The binder covered a surface of ribosome-binding factor A that runs from a partly charged helix, across a largely nonpolar patch of strands and loops, to a second helix. It was a 67-residue minibinder with two helices, the second making most of the contacts.

Target sequence: MSSHRVERVASVVRMVVSDAIANRLSDPRISHMSSVTRVEVSGDLRYATVLVSVMGSDTEGRRTLAGLQHARGYVQSLLAKRLTLRQCPLLRFQLDESIKRGSETVRLIEQTMAHDRPEATPAGEATAGEPAREPERNSGAGA

Starting binder: NEILEKAIKELKELIEDLKNQFEDQTIKLKKAKDDKEKEKIFEKKEVLFIFYFKISILIKKLEEMLQ

Here is the predicted structure of the unmutated complex.
Amino acid sequence: MSSHRVERVASVVRMVVSDAIANRLSDPRISHMSSVTRVEVSGDLRYATVLVSVMGSDTEGRRTLAGLQHARGYVQSLLAKRLTLRQCPLLRFQLDESIKRGSETVRLIEQTMAHDRPEATPAGEATAGEPAREPERNSGAGA
Amino acid sequence: NEILEKAIKELKELIEDLKNQFEDQTIKLKKAKDDKEKEKIFEKKEVLFIFYFKISILIKKLEEMLQ
């Protein structure tokens, strides 16, 4: 039941914060190479946690977070104008480290690197006959 | 090792291209007034952001293999 309201509020929070970072906040601590990566709204709609990530060093991320924390009241007021709820969720900002944990691309590259010089290239694909470069013969699970 | 070094170089060039594309989308966002247009730009920036980090992790792994 509450998931529909939570999703609608999260979408508005994401839009308001993303627009503020791009167009309304001038704090030099806030990196132009930042993005809102996730918004989590509590089921009672009292809190909205905005996860932000930055292209660059951990230091640039911490600076961006500090700038957002300093601007929280202003961003809070922008959010209140866009929402018609009796109570506007209180904004919280955090750094998002979860994007760095994606390893699927690394697995695909490891499969490609295993494609060094097998010479029996067409072993699995009769139609492909003798492909010079094919990662297909090595699905490479678990790497 | 020449294959790994070439792959790393090409991936680093891709990283710079992804950063440039991200900055281009930010410039477009400053000009956009329509919420639907802004949403499309934010979606593209998110995709670019994800690729940037995935490629960066890959580069790090390949550099470890050169040791």

All structures and effects on binding here are a prediction model's best guesses, not measurements. Each design was made from the best one so far, the parent.

## Design 1: Y52I

Y52, on the binder's second helix, lay against target loop residue M55. With Y52I, the binder appeared in the prediction to bind more tightly, and it became the parent. I52 kept the M55 contact while the binder shifted: F49 reached target M33 and F53 reached M55, though the first helix gave up some contacts with both methionines. Removing the ring may have let the second helix settle better.

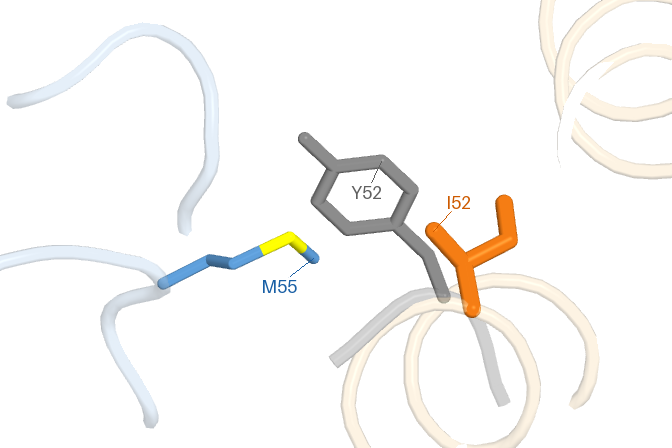
Y52I beside target M55, with the old binder laid onto the new pose (old side chain gray, new orange, target residues blue). Here and below, any dashes link polar atoms that lie close in one sampled model; the text counts only contacts that most of the models share.

## Design 2: L29E/E39D/F53L

Binder L29 grazed target A22 and N23, E39 grazed S11 and M15, and F53 nestled among V54, M55, I99 and K100. Per the model, L29E/E39D/F53L probably impaired recognition severely, and the parent stayed. The variant could not be placed reliably. Losing the well-surrounded F53 ring is a plausible cause, but the substitutions cannot be separated.

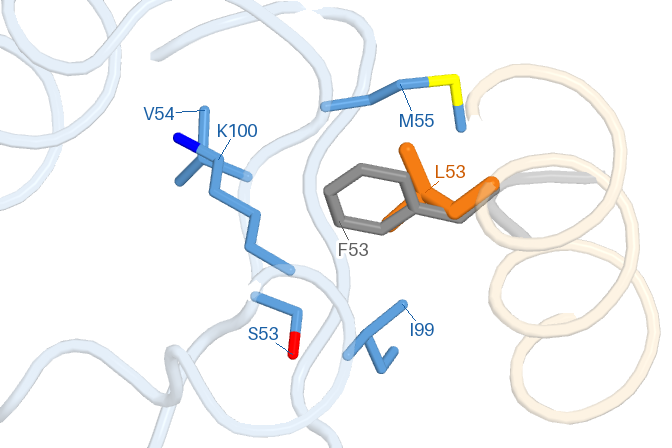
F53L laid onto the parent's pose, with target S53, V54, M55, I99 and K100.

## Design 3: K54R

Binder K54 only brushed target I99. Put simply, K54R left the binder predicted to stick about as before, and it was not adopted. Arginine brushed I99 too, so keeping the charge at this peripheral position presumably changed little.

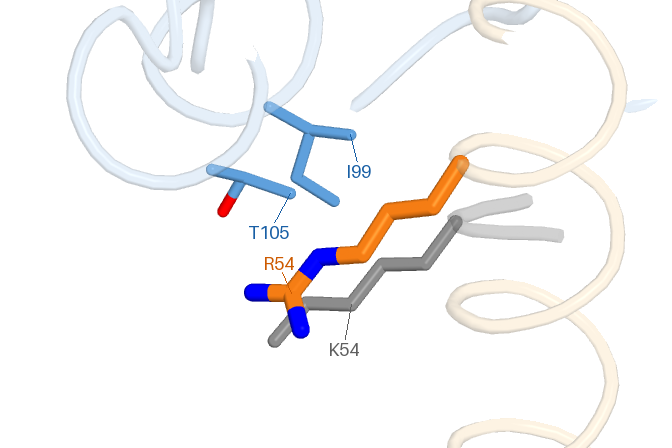
K54R with target I99 and T105.

## Design 4: I52F

Binder I52 rested on target M55. With I52F, the binder likely ranked below the parent in predicted binding, and isoleucine stayed. No dependable pose emerged, but phenylalanine resembles the original tyrosine, suggesting that the ring, more than the hydroxyl, was the liability.

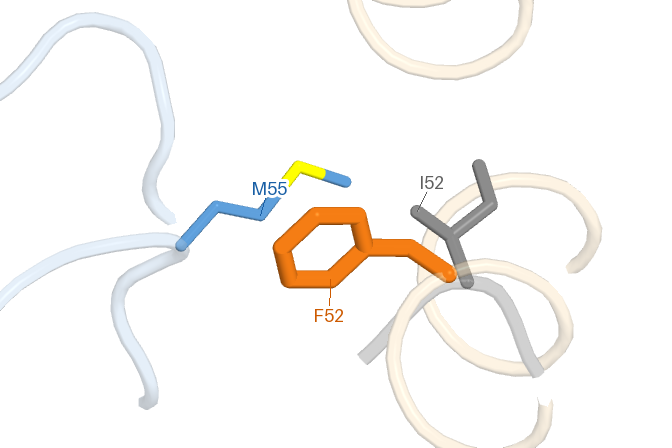
I52F with target M55.

## Design 5: F42L

Binder F42 lay across M15, S18 and D19 on the target's first helix. With F42L, the modelled binder appeared to bind more tightly, and it became the parent. Leucine kept M15 and S18 but no longer reached D19. A smaller aliphatic side chain may cover the methionine without crowding a carboxylate that prefers water.

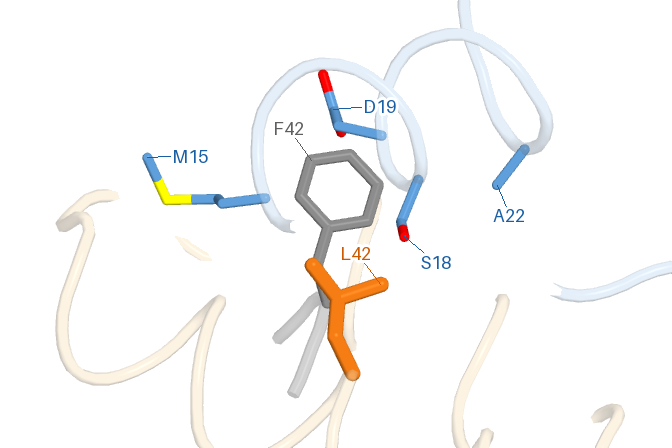
F42L with target M15, S18, D19 and A22.

## Design 6: K38R/I50V/I52F

Binder K38 touched target M15 and formed a salt bridge with D19, near the like charges of R24 and R82. Binder I50 grazed target I99, and I52 sat on M55. Per the model, K38R/I50V/I52F probably damaged recognition badly, and the set was dropped. There was no trustworthy pose to inspect. I52F had been unfavorable alone, but the others may have added to the loss.

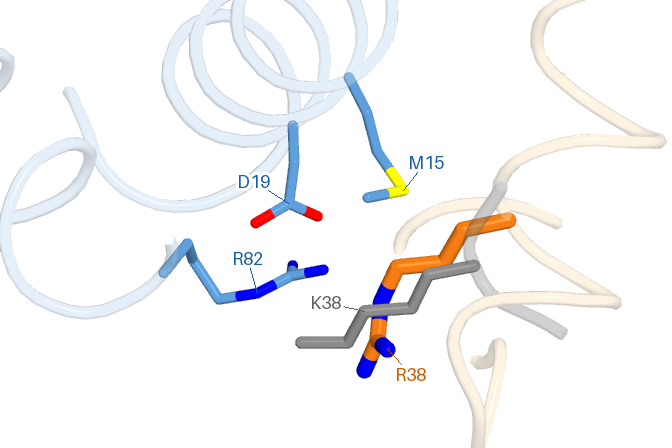
K38R with target M15, D19 and R82.

## Design 7: K38R/L42I/K54R

Binder K38 paired with target D19 and touched M15, L42 covered M15 and S18, and K54 skimmed I99. Put simply, K38R/L42I/K54R was predicted to make the binder stick far more tightly, and all three were carried forward.

The pose shifted, bringing binder L29 onto target D19. R38 kept M15 and remained near target R82, but left both the D19 salt bridge and the vicinity of R24. I42 and R54 kept their predecessors' partners. Less charge repulsion, or a better fit of β-branched isoleucine, might explain the gain. K54R alone had been neutral earlier, but no single substitution can take the credit.

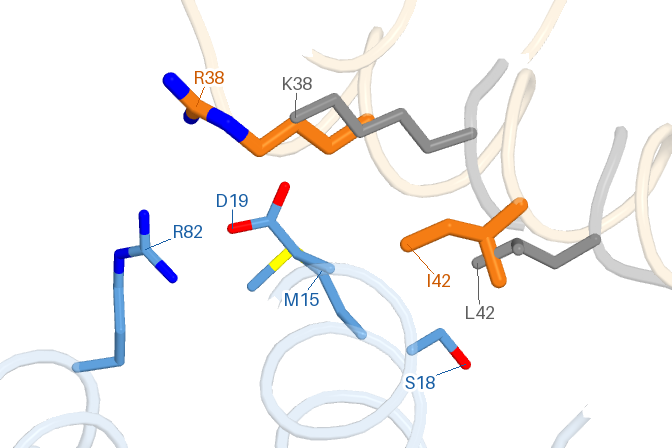
K38R and L42I with target M15, S18, D19 and R82.

## Design 8: L29F

L29, on the binder's first helix, now leaned on target D19. With L29F, predicted binding likely fell far below that of the parent, which stayed. F29 still touched D19, but the binder moved: I42 gained target R14, while F22 and I52 lost M33 and E39 stopped packing against M15. The larger ring may have levered the binder away from those methionines.

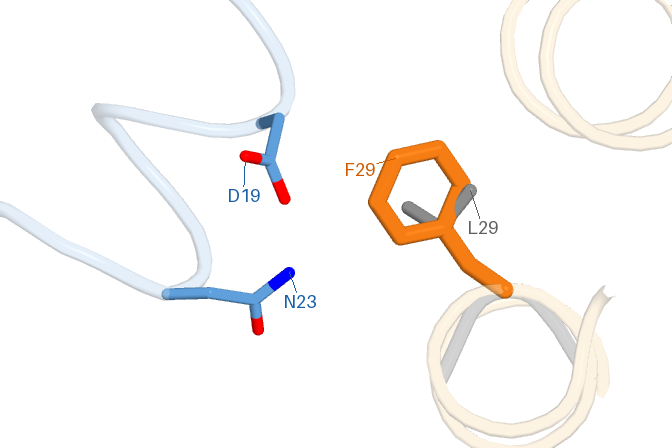
L29F with target D19 and N23, the old binder laid onto the new pose.

## Design 9: K30R/D35F/I52F

Binder K30 touched target N23, D35 touched M15 and formed a salt bridge with R82, and I52 spanned M33 and M55. With K30R/D35F/I52F, the modelled binder appeared to bind much less tightly and was set aside. In a shifted pose, R30 hydrogen-bonded to N23 and R38 paired with target D19. However, F35 could not pair with R82, binder L29 left D19, and F49 left M55. The new polar contacts presumably did not repay those losses.

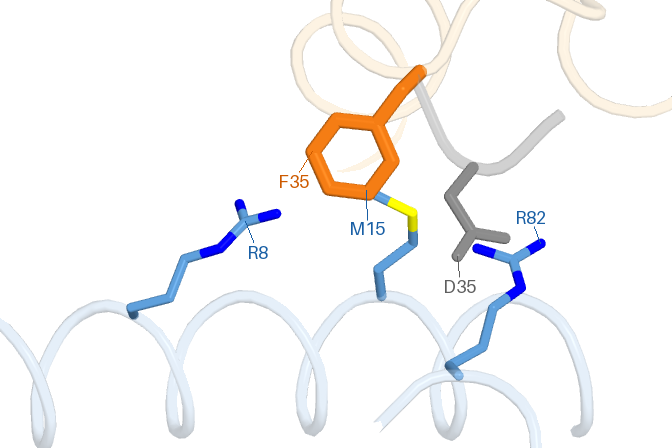
D35F with target R8, M15 and R82.

## Design 10: I52F

In this parent, I52 contacted both target M33 and M55. Per the model, I52F probably impaired recognition, and it was again discarded. The ring reached both methionines, but the binder shifted, taking F22 off target M33 and L29 off D19. Bulk here seemed to cost contacts on the binder's other helix.

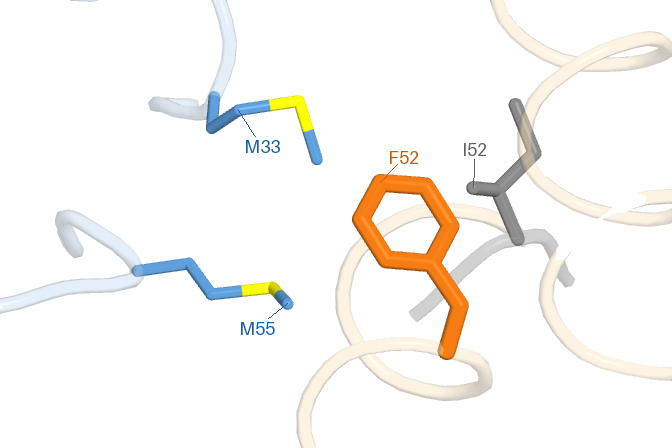
I52F with target M33 and M55.

## Design 11: E39P

Binder E39 hydrogen-bonded to target S11 and lay against M15. Put simply, E39P was expected to make the binder stick far less tightly, so glutamate stayed. Proline kept M15 but lost the hydrogen bond. As the pose moved, binder L29 left target D19 and D35 left M15, although R38 paired with D19. Lacking a backbone amide hydrogen, proline may also have disturbed the helix.

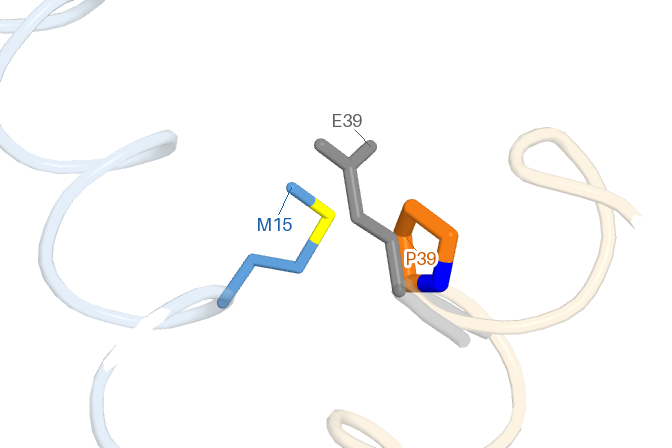
E39P with target M15, the old binder laid onto the new pose.

## Design 12: K60Q

K60, late in the binder's second helix, had no lasting contact with the target. With K60Q, the binder likely ranked alongside the parent in predicted binding, and the parent was retained. Glutamine found no steady partner either, consistent with a position outside the interface.

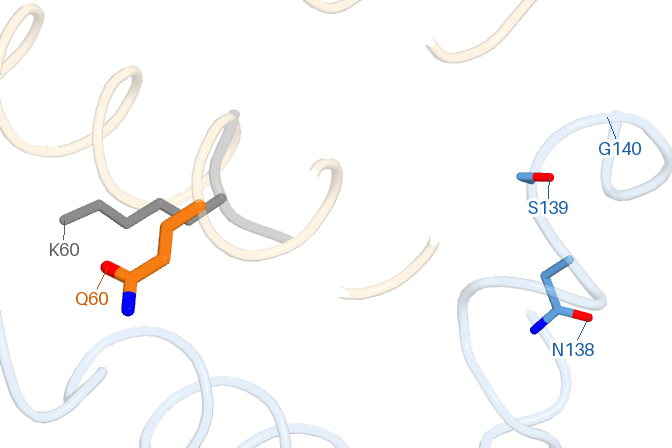
K60Q with target N138, S139 and G140.

## Design 13: R38L

Binder R38 lay on target M15, close to the like charge of R82. With R38L, the computed binding appeared much weaker, and arginine stayed. Leucine still touched M15, but binder F22 and I52 lost target M33, and L29 lost D19. Removing an apparent repulsion did not help. Perhaps a long, charged side chain suits this polar edge, though the local contacts do not explain the distant losses.

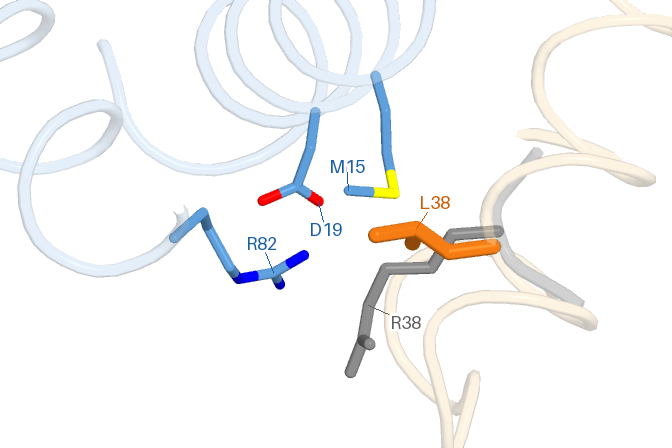
R38L with target M15, D19 and R82.

## Design 14: L29F/D35F/I52F

Binder L29 met target D19, D35 met M15 and R82, and I52 met M33 and M55. Per the model, L29F/D35F/I52F probably weakened recognition greatly, and the parent stood. The binder repositioned, with F29 spreading over target S18, D19 and A22, and K19 and F22 gaining contacts. Meanwhile the R82 salt bridge disappeared, binder F49 and F52 lacked the M33 contact, and F53 left target V54. The first helix seemingly gained at the second's expense.

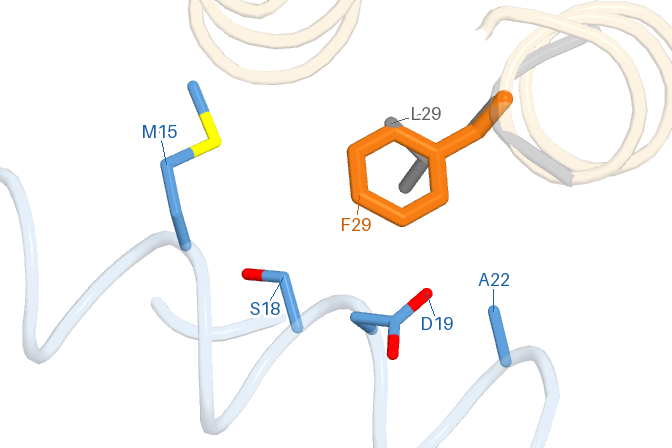
L29F with target M15, S18, D19 and A22, the old binder laid onto the new pose.

## Design 15: I57Y

Binder I57 sat against I99 and K100 on the target helix at the far end of the site. With I57Y, the binder likely ranked far below the parent in predicted affinity and was not kept. Tyrosine met target V106 instead, and in the altered pose binder F49 lost T37 and L29 lost D19. The ring was probably too large for isoleucine's place.

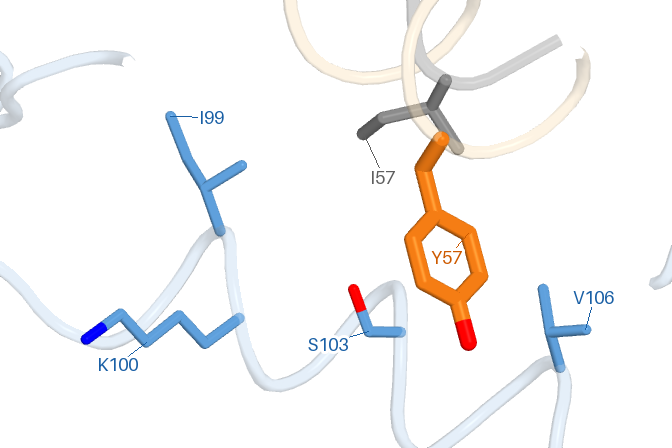
I57Y with target I99, K100, S103 and V106.

## Design 16: D35F/I52F/I55A

Binder D35 engaged target M15 and R82, I52 bridged M33 and M55, and I55 had no steady target partner. Put simply, D35F/I52F/I55A was predicted to make the binder stick far less tightly, leaving the parent in place. Both rings kept their methionine contacts, and A55 stayed off the target. The binder shifted, losing the R82 salt bridge and the contact of L29 with target D19, while R38 paired with D19 but approached target R24. The lost charge pair and the ring at 52 are plausible causes, though neither was isolated here.

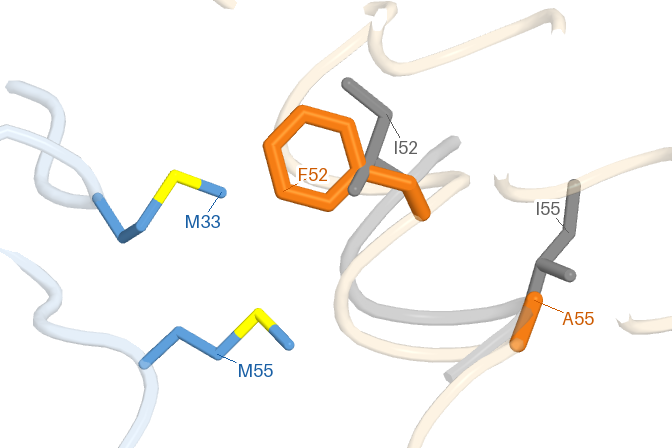
I52F and I55A with target M33 and M55.

## What this target wants

Design 7 was the best overall, with a confidently modelled interface and far better predicted binding than the start. Its net substitutions were K38R/F42I/Y52I/K54R.

Final binder: NEILEKAIKELKELIEDLKNQFEDQTIKLKKAKDDKEREKIIEKKEVLFIFIFRISILIKKLEEMLQ

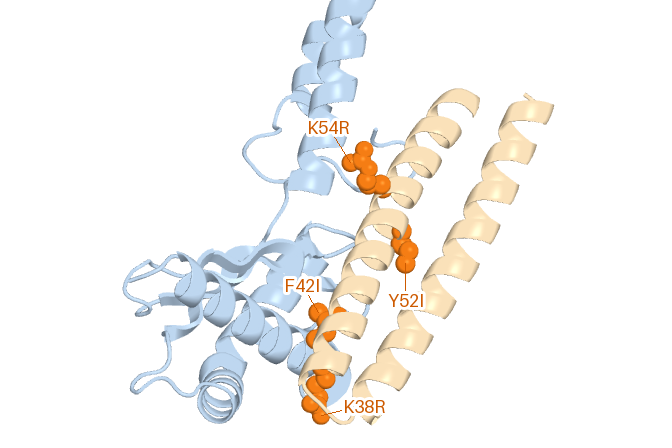
The final complex, with the target pale blue, the binder pale orange and the side chains that differ from the start as orange spheres.

The predictions favor a nonpolar stripe along the binder's second helix. Aromatic F49 covered the target's strands, M33 and M55, while F53 reached from V54 and M55 to I99 and K100, although neither ring was tested alone. Around them, aliphatic side chains fared better than rings: leucine or isoleucine at 42 against target M15 and S18, isoleucine at 52 against M33 and M55, and isoleucine at 57 against I99 and K100. The same held for L29 on the first helix.

At the polar end, the favored design paired binder D35 with target R82, E39 with S11, and the unvaried E46 with R14, while R38 lay over M15. The predictions argue against aromatics at binder positions 29, 42, 52 and 57, leucine at 38 and proline at 39. Phenylalanine at 35 is also suspect, though it was only tried alongside I52F. Above all, they favor keeping the whole binder seated, since several variants gained a salt bridge to target D19, lost packing elsewhere and were predicted to bind far less tightly.